The target was an ABM domain-containing protein from Oscillospiraceae: MLLLSVKYTARPGGGEKFVREITDSGILDAVRAEDGCISYDYYFSAESPDTVLLIEKWASPEQQEAHIQSAHMAELMNIKEKYILNTAVEKVVL

The starting antibody Fv, its heavy chain (HC) and light chain (LC) each numbered sequentially: VH: EVKLEESGGGLVQAGGSMKLSCVASGFEFSYFYMNWVRQSPEKGLEWVAEIRTKHKNYATHYAESVKGRFSISRDDSRSTVYLQMNNLRAEDTGIYYCTRDVMYLYFLIQYWGQGTSVTVSS VL: DIVLTQSPASLAVSPGQRATISCRPSESIKKDDNYLLNWFQQKPGQPPKLLIYAASFLRSGVPARFTGSGSGTDFSLNIHPMEEDDIAMYFCQQTLRRPWTFGGGTKLEIK

All structures and binding effects described here were computed, not measured.

## Variant 1

HC L105P with LC R59K ranked worse than the starting design, which remained the running best. In CDR-H3, L105 had packed between strand and helix, against target V6, Y8, M77, K80, T87 and V89. Proline reached only the last three. In CDR-L2, lysine preserved the salt bridge to target E65, so the lost hydrophobic packing seemed the likelier cost.

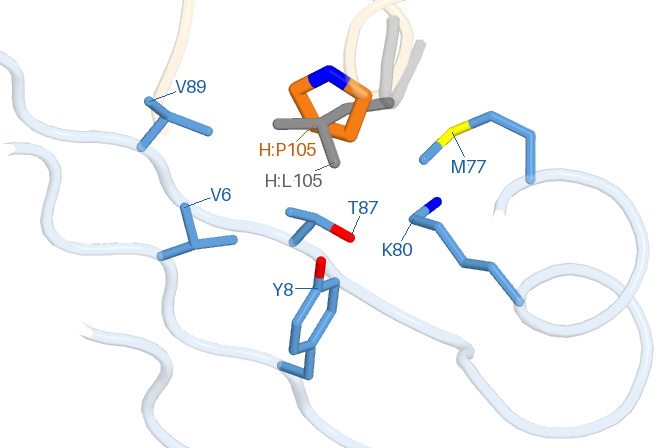
HC L105P beside target V6, Y8, M77, K80, T87 and V89, with the old side chain gray, the new one orange and target residues blue. The close-ups each come from a single predicted structure, whose polar contacts are dashed; a bond that most other predictions lack is treated as absent in the text.

## Variant 2

Pairing HC E28D with LC R59D gave a predicted loss. The shorter acid in CDR-H1 still lay against target A71. At LC 59, however, a negative charge now faced target E65 in place of the salt bridge, and that repulsion probably contributed.

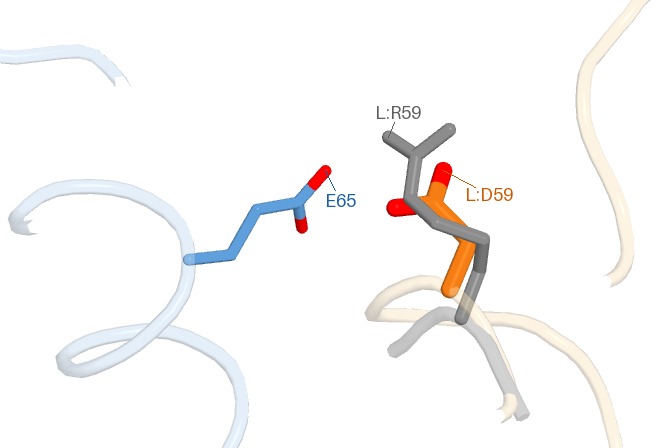
LC R59D next to target E65.

## Variant 3

HC L105D and HC F107Y together ranked far worse. Aspartate formed a salt bridge with target K80 but kept only T87 of leucine's other partners, while tyrosine lost phenylalanine's hold on target V89. An ion pair was apparently poor compensation for so much nonpolar contact.

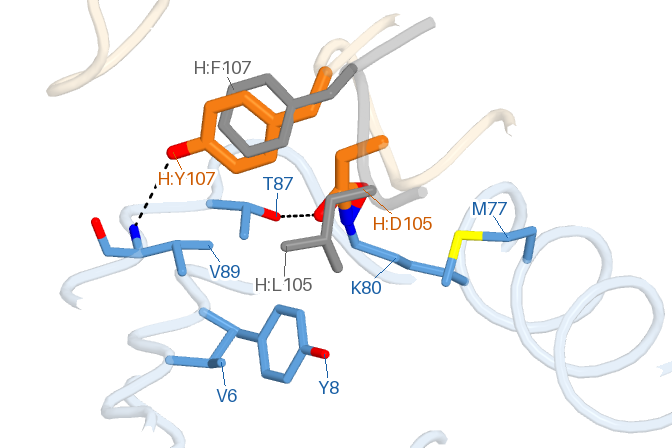
HC L105D and F107Y with target V6, Y8, M77, K80, T87 and V89.

## Variant 4

With HC Y31K and LC N34Q, the ranking was essentially unchanged, and neither was kept. In CDR-H1, Y31 had covered target A71, A74 and E75 and hydrogen-bonded to E75. Lysine traded all this for a salt bridge to E75, perhaps an even exchange. LC 34 only grazed the target with either side chain.

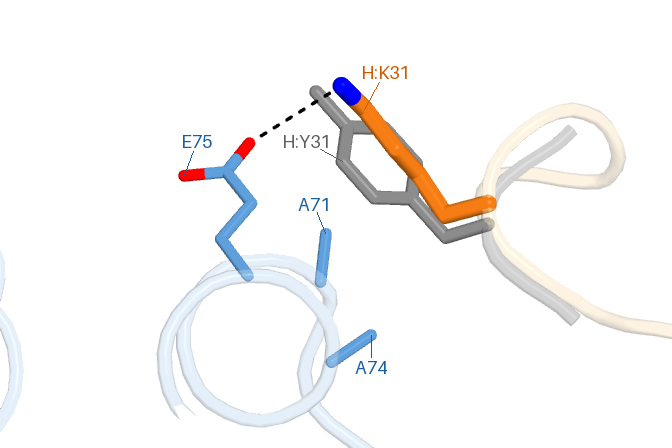
HC Y31K near target A71, A74 and E75.

## Variant 5

A large predicted loss followed LC Y53F with LC R59G. Removing the hydroxyl of framework Y53 eliminated its hydrogen bond to target K91, and glycine gave up both packing and charge pairing with target E65. Two polar anchors went at once, so their costs could not be separated.

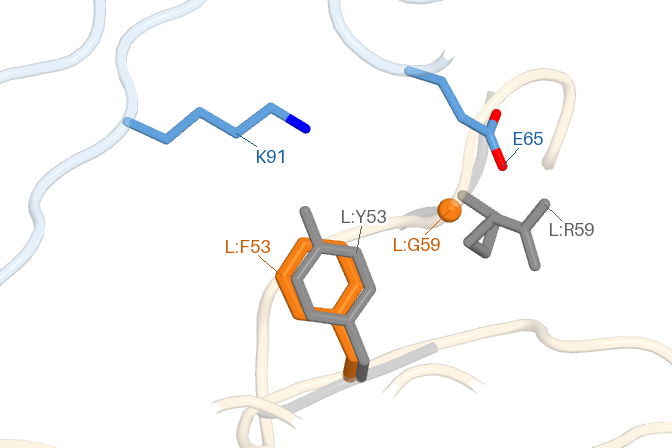
LC R59G and Y53F with target E65 and K91.

## Variant 6

The combination of HC F32I and HC I109V ranked worse. The F32 ring in CDR-H1 had rested on target Q69 and A74, whereas isoleucine only brushed Q69. Neighbouring HC Y31 also lost target E75, suggesting that the ring helped seat the loop. HC 109 stayed marginal to target I68.

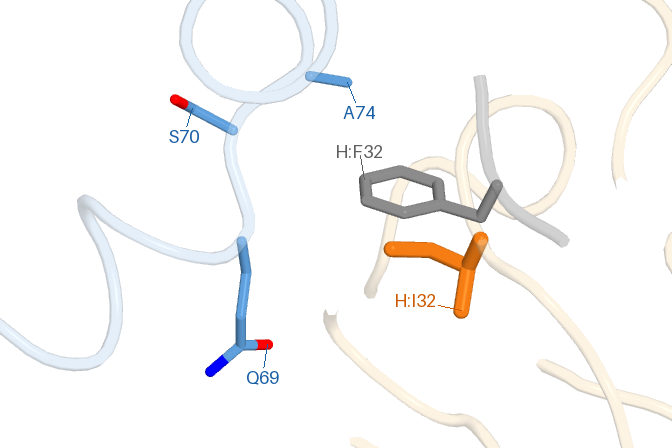
HC F32I beside target Q69, S70 and A74.

## Variant 7

HC Y31F plus LC D32Y ranked far worse. Phenylalanine still touched target A71 and E75, but lost A74 and had no hydroxyl to bond to E75. In CDR-L1, the bulky tyrosine hydrogen-bonded to the backbone of target L85 instead of T87, and no longer packed on T87. Either disruption could have mattered.

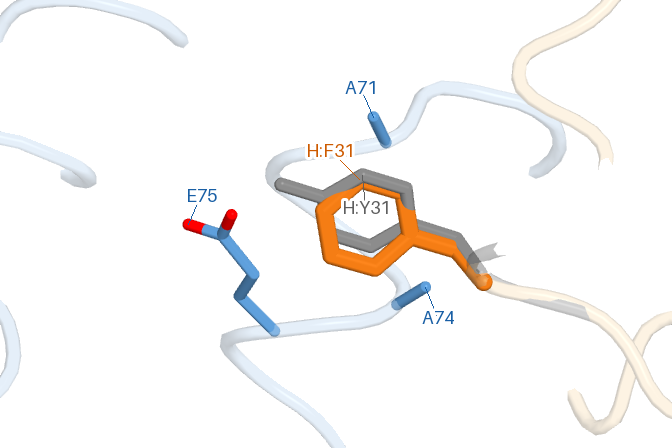
HC Y31F near target A71, A74 and E75.

## Variant 8

HC Y31K, this time with HC F107I, brought a predicted loss. Lysine again paired with target E75, but isoleucine made no lasting contact where phenylalanine had met target V89. Since Y31K had been tolerated in variant 4, the missing ring at HC 107 was the stronger suspect.

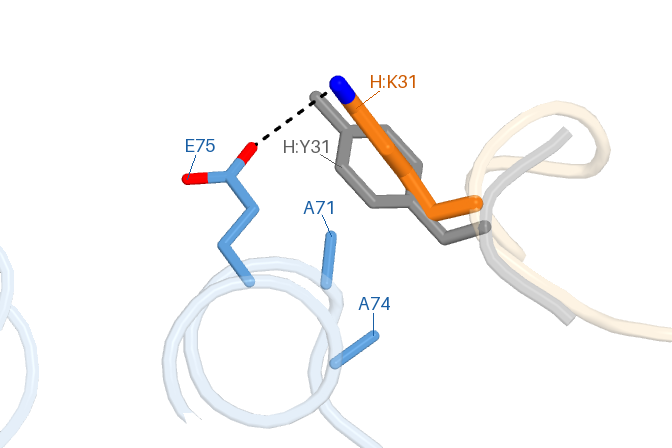
HC Y31K with target A71, A74 and E75.

## Variant 9

Combining HC F32Y with HC L105G ranked far worse. No reliable binding arrangement emerged, so new contacts could not be read. Glycine removed the side chain that had bridged the target's strands and helix and probably loosened CDR-H3, though the added hydroxyl near target Q69 and A74 may also have interfered.

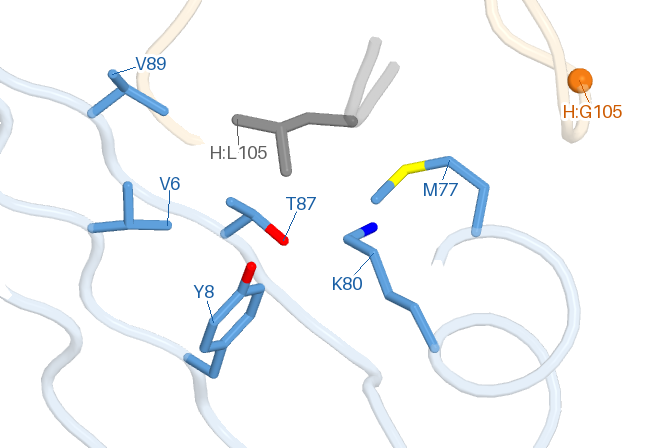
HC L105G, laid onto the earlier design's pose, with target V6, Y8, M77, K80, T87 and V89.

## Variant 10

HC Y104N and LC R59G produced a large predicted loss, and the model could not place the antibody with confidence. In CDR-H3, Y104 had packed against target I68 and M73, a greasy surface that a small amide would be expected to cover poorly. Glycine also removed the charge that had paired with target E65.

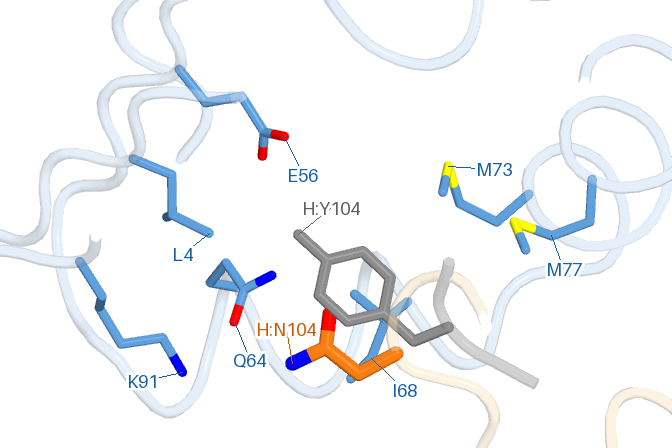
HC Y104N among target L4, E56, Q64, I68, M73, M77 and K91.

## Variant 11

The substitutions HC Y104I and HC F107L ranked far worse. Isoleucine kept target I68 and M73 and added M77, but HC L105 lost M77, and the new leucine scarcely reached target V89. Both positions remained hydrophobic, which suggested that aromatic size or shape mattered at one or both.

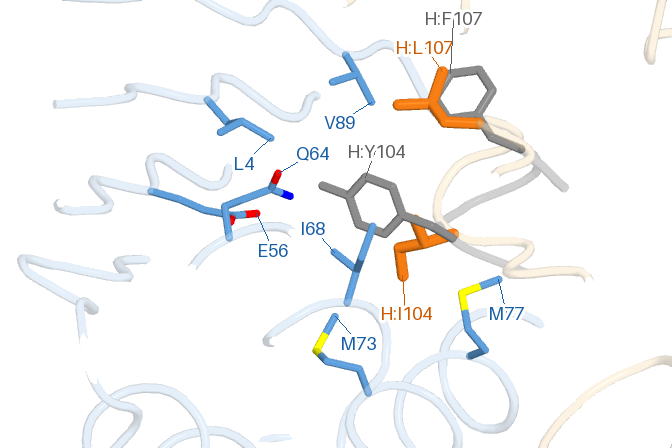
HC Y104I and F107L with target residues including I68, M73, M77 and V89.

## Variant 12

For HC L105I with LC N34L, the predicted loss was large. Isoleucine held target V6, T87 and V89 but missed Y8, M77 and K80, and HC Y111 let go of target Q69. LC 34 remained peripheral. Branching closer to the backbone plausibly denied isoleucine the reach of leucine.

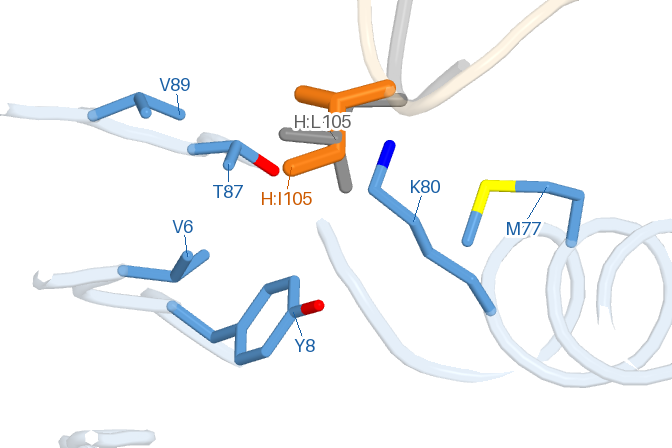
HC L105I beside target V6, Y8, M77, K80, T87 and V89.

## Variant 13

HC E28M with LC R59Y ranked far worse and left the docking uncertain. Tyrosine could not reproduce arginine's salt bridge to target E65, while the effect of methionine near target A71 was unreadable. The starting design was still the running best.

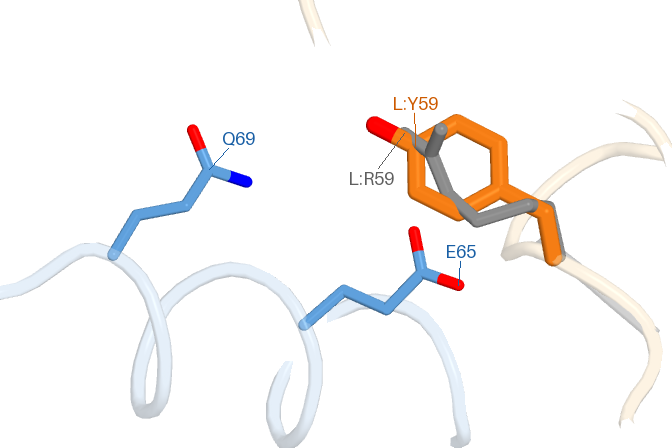
LC R59Y, laid onto the earlier design's pose, with target E65 and Q69.

## Variant 14

HC K56H with HC Y104W ranked better and became the running best. In CDR-H2, histidine replaced the salt bridge to target E81 with a hydrogen bond. Tryptophan kept target I68 and exchanged M73 for L4, on a strand. Its larger ring may have spanned helix and strand more effectively, although neither substitution was tested alone.

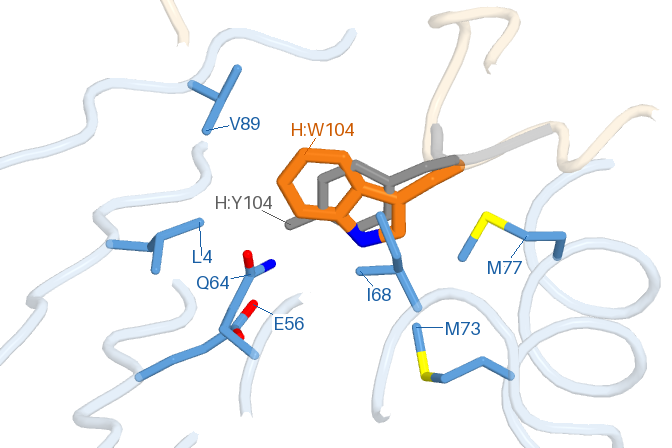
HC Y104W among target L4, E56, Q64, I68, M73, M77 and V89.

## Variant 15

Adding HC M103K and LC F57W to that design gave a predicted gain, and both were kept. In CDR-H3, lysine only skimmed target M77, as methionine had. In CDR-L2, tryptophan packed on target V89 and K91, just as phenylalanine had. A broader ring might cover them better, but the unchanged contacts did not explain the gain.

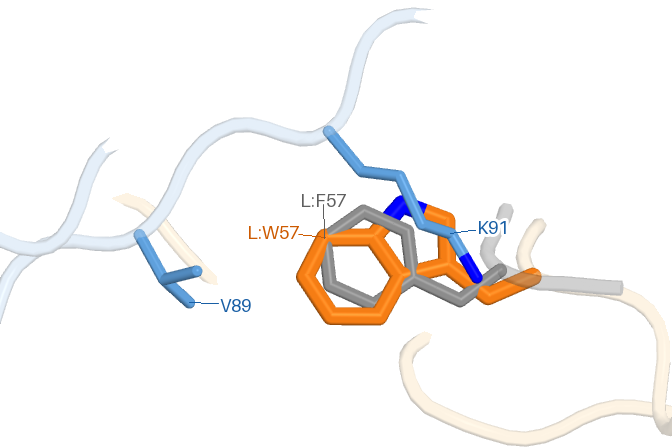
LC F57W against target V89 and K91.

## What the predictions favored

Variant 15 was the best overall and ranked far better than the start, with a confidently modelled interface. It carried HC K56H, M103K and Y104W, and LC F57W: VH: EVKLEESGGGLVQAGGSMKLSCVASGFEFSYFYMNWVRQSPEKGLEWVAEIRTKHHNYATHYAESVKGRFSISRDDSRSTVYLQMNNLRAEDTGIYYCTRDVKWLYFLIQYWGQGTSVTVSS VL: DIVLTQSPASLAVSPGQRATISCRPSESIKKDDNYLLNWFQQKPGQPPKLLIYAASWLRSGVPARFTGSGSGTDFSLNIHPMEEDDIAMYFCQQTLRRPWTFGGGTKLEIK

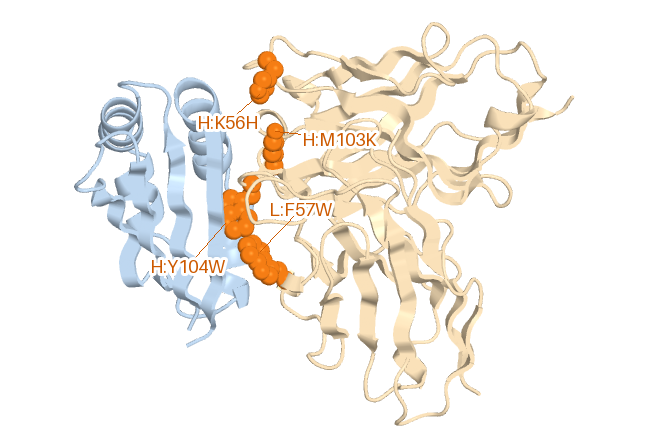
The whole final complex, with the target pale blue, the binder pale orange and side chains that differ from the start as orange spheres.

Substitutions always came in pairs, so preferences at single positions remained inferences. The predictions favored a hydrophobic centre, with leucine at HC 105 reaching target V6, Y8 and M77. Around it they favored aromatic rings: tryptophan at HC 104 on target L4 and I68, phenylalanine at HC 107 on target V89, tryptophan at LC 57 on target V89 and K91, and phenylalanine at HC 32 on target Q69.

At the rim, the better-ranked designs had a positive charge at LC 59 for target E65, tyrosine or lysine at HC 31 for target E75, and a hydrogen-bonding partner at HC 56 for target E81. They also kept LC D32 and HC Y106 against target T87.

The changes to avoid, on these predictions, were shrinking, rebranching or charging HC 105, replacing the central rings with aliphatic or small polar side chains, and leaving target E65 facing a neutral or acidic residue at LC 59.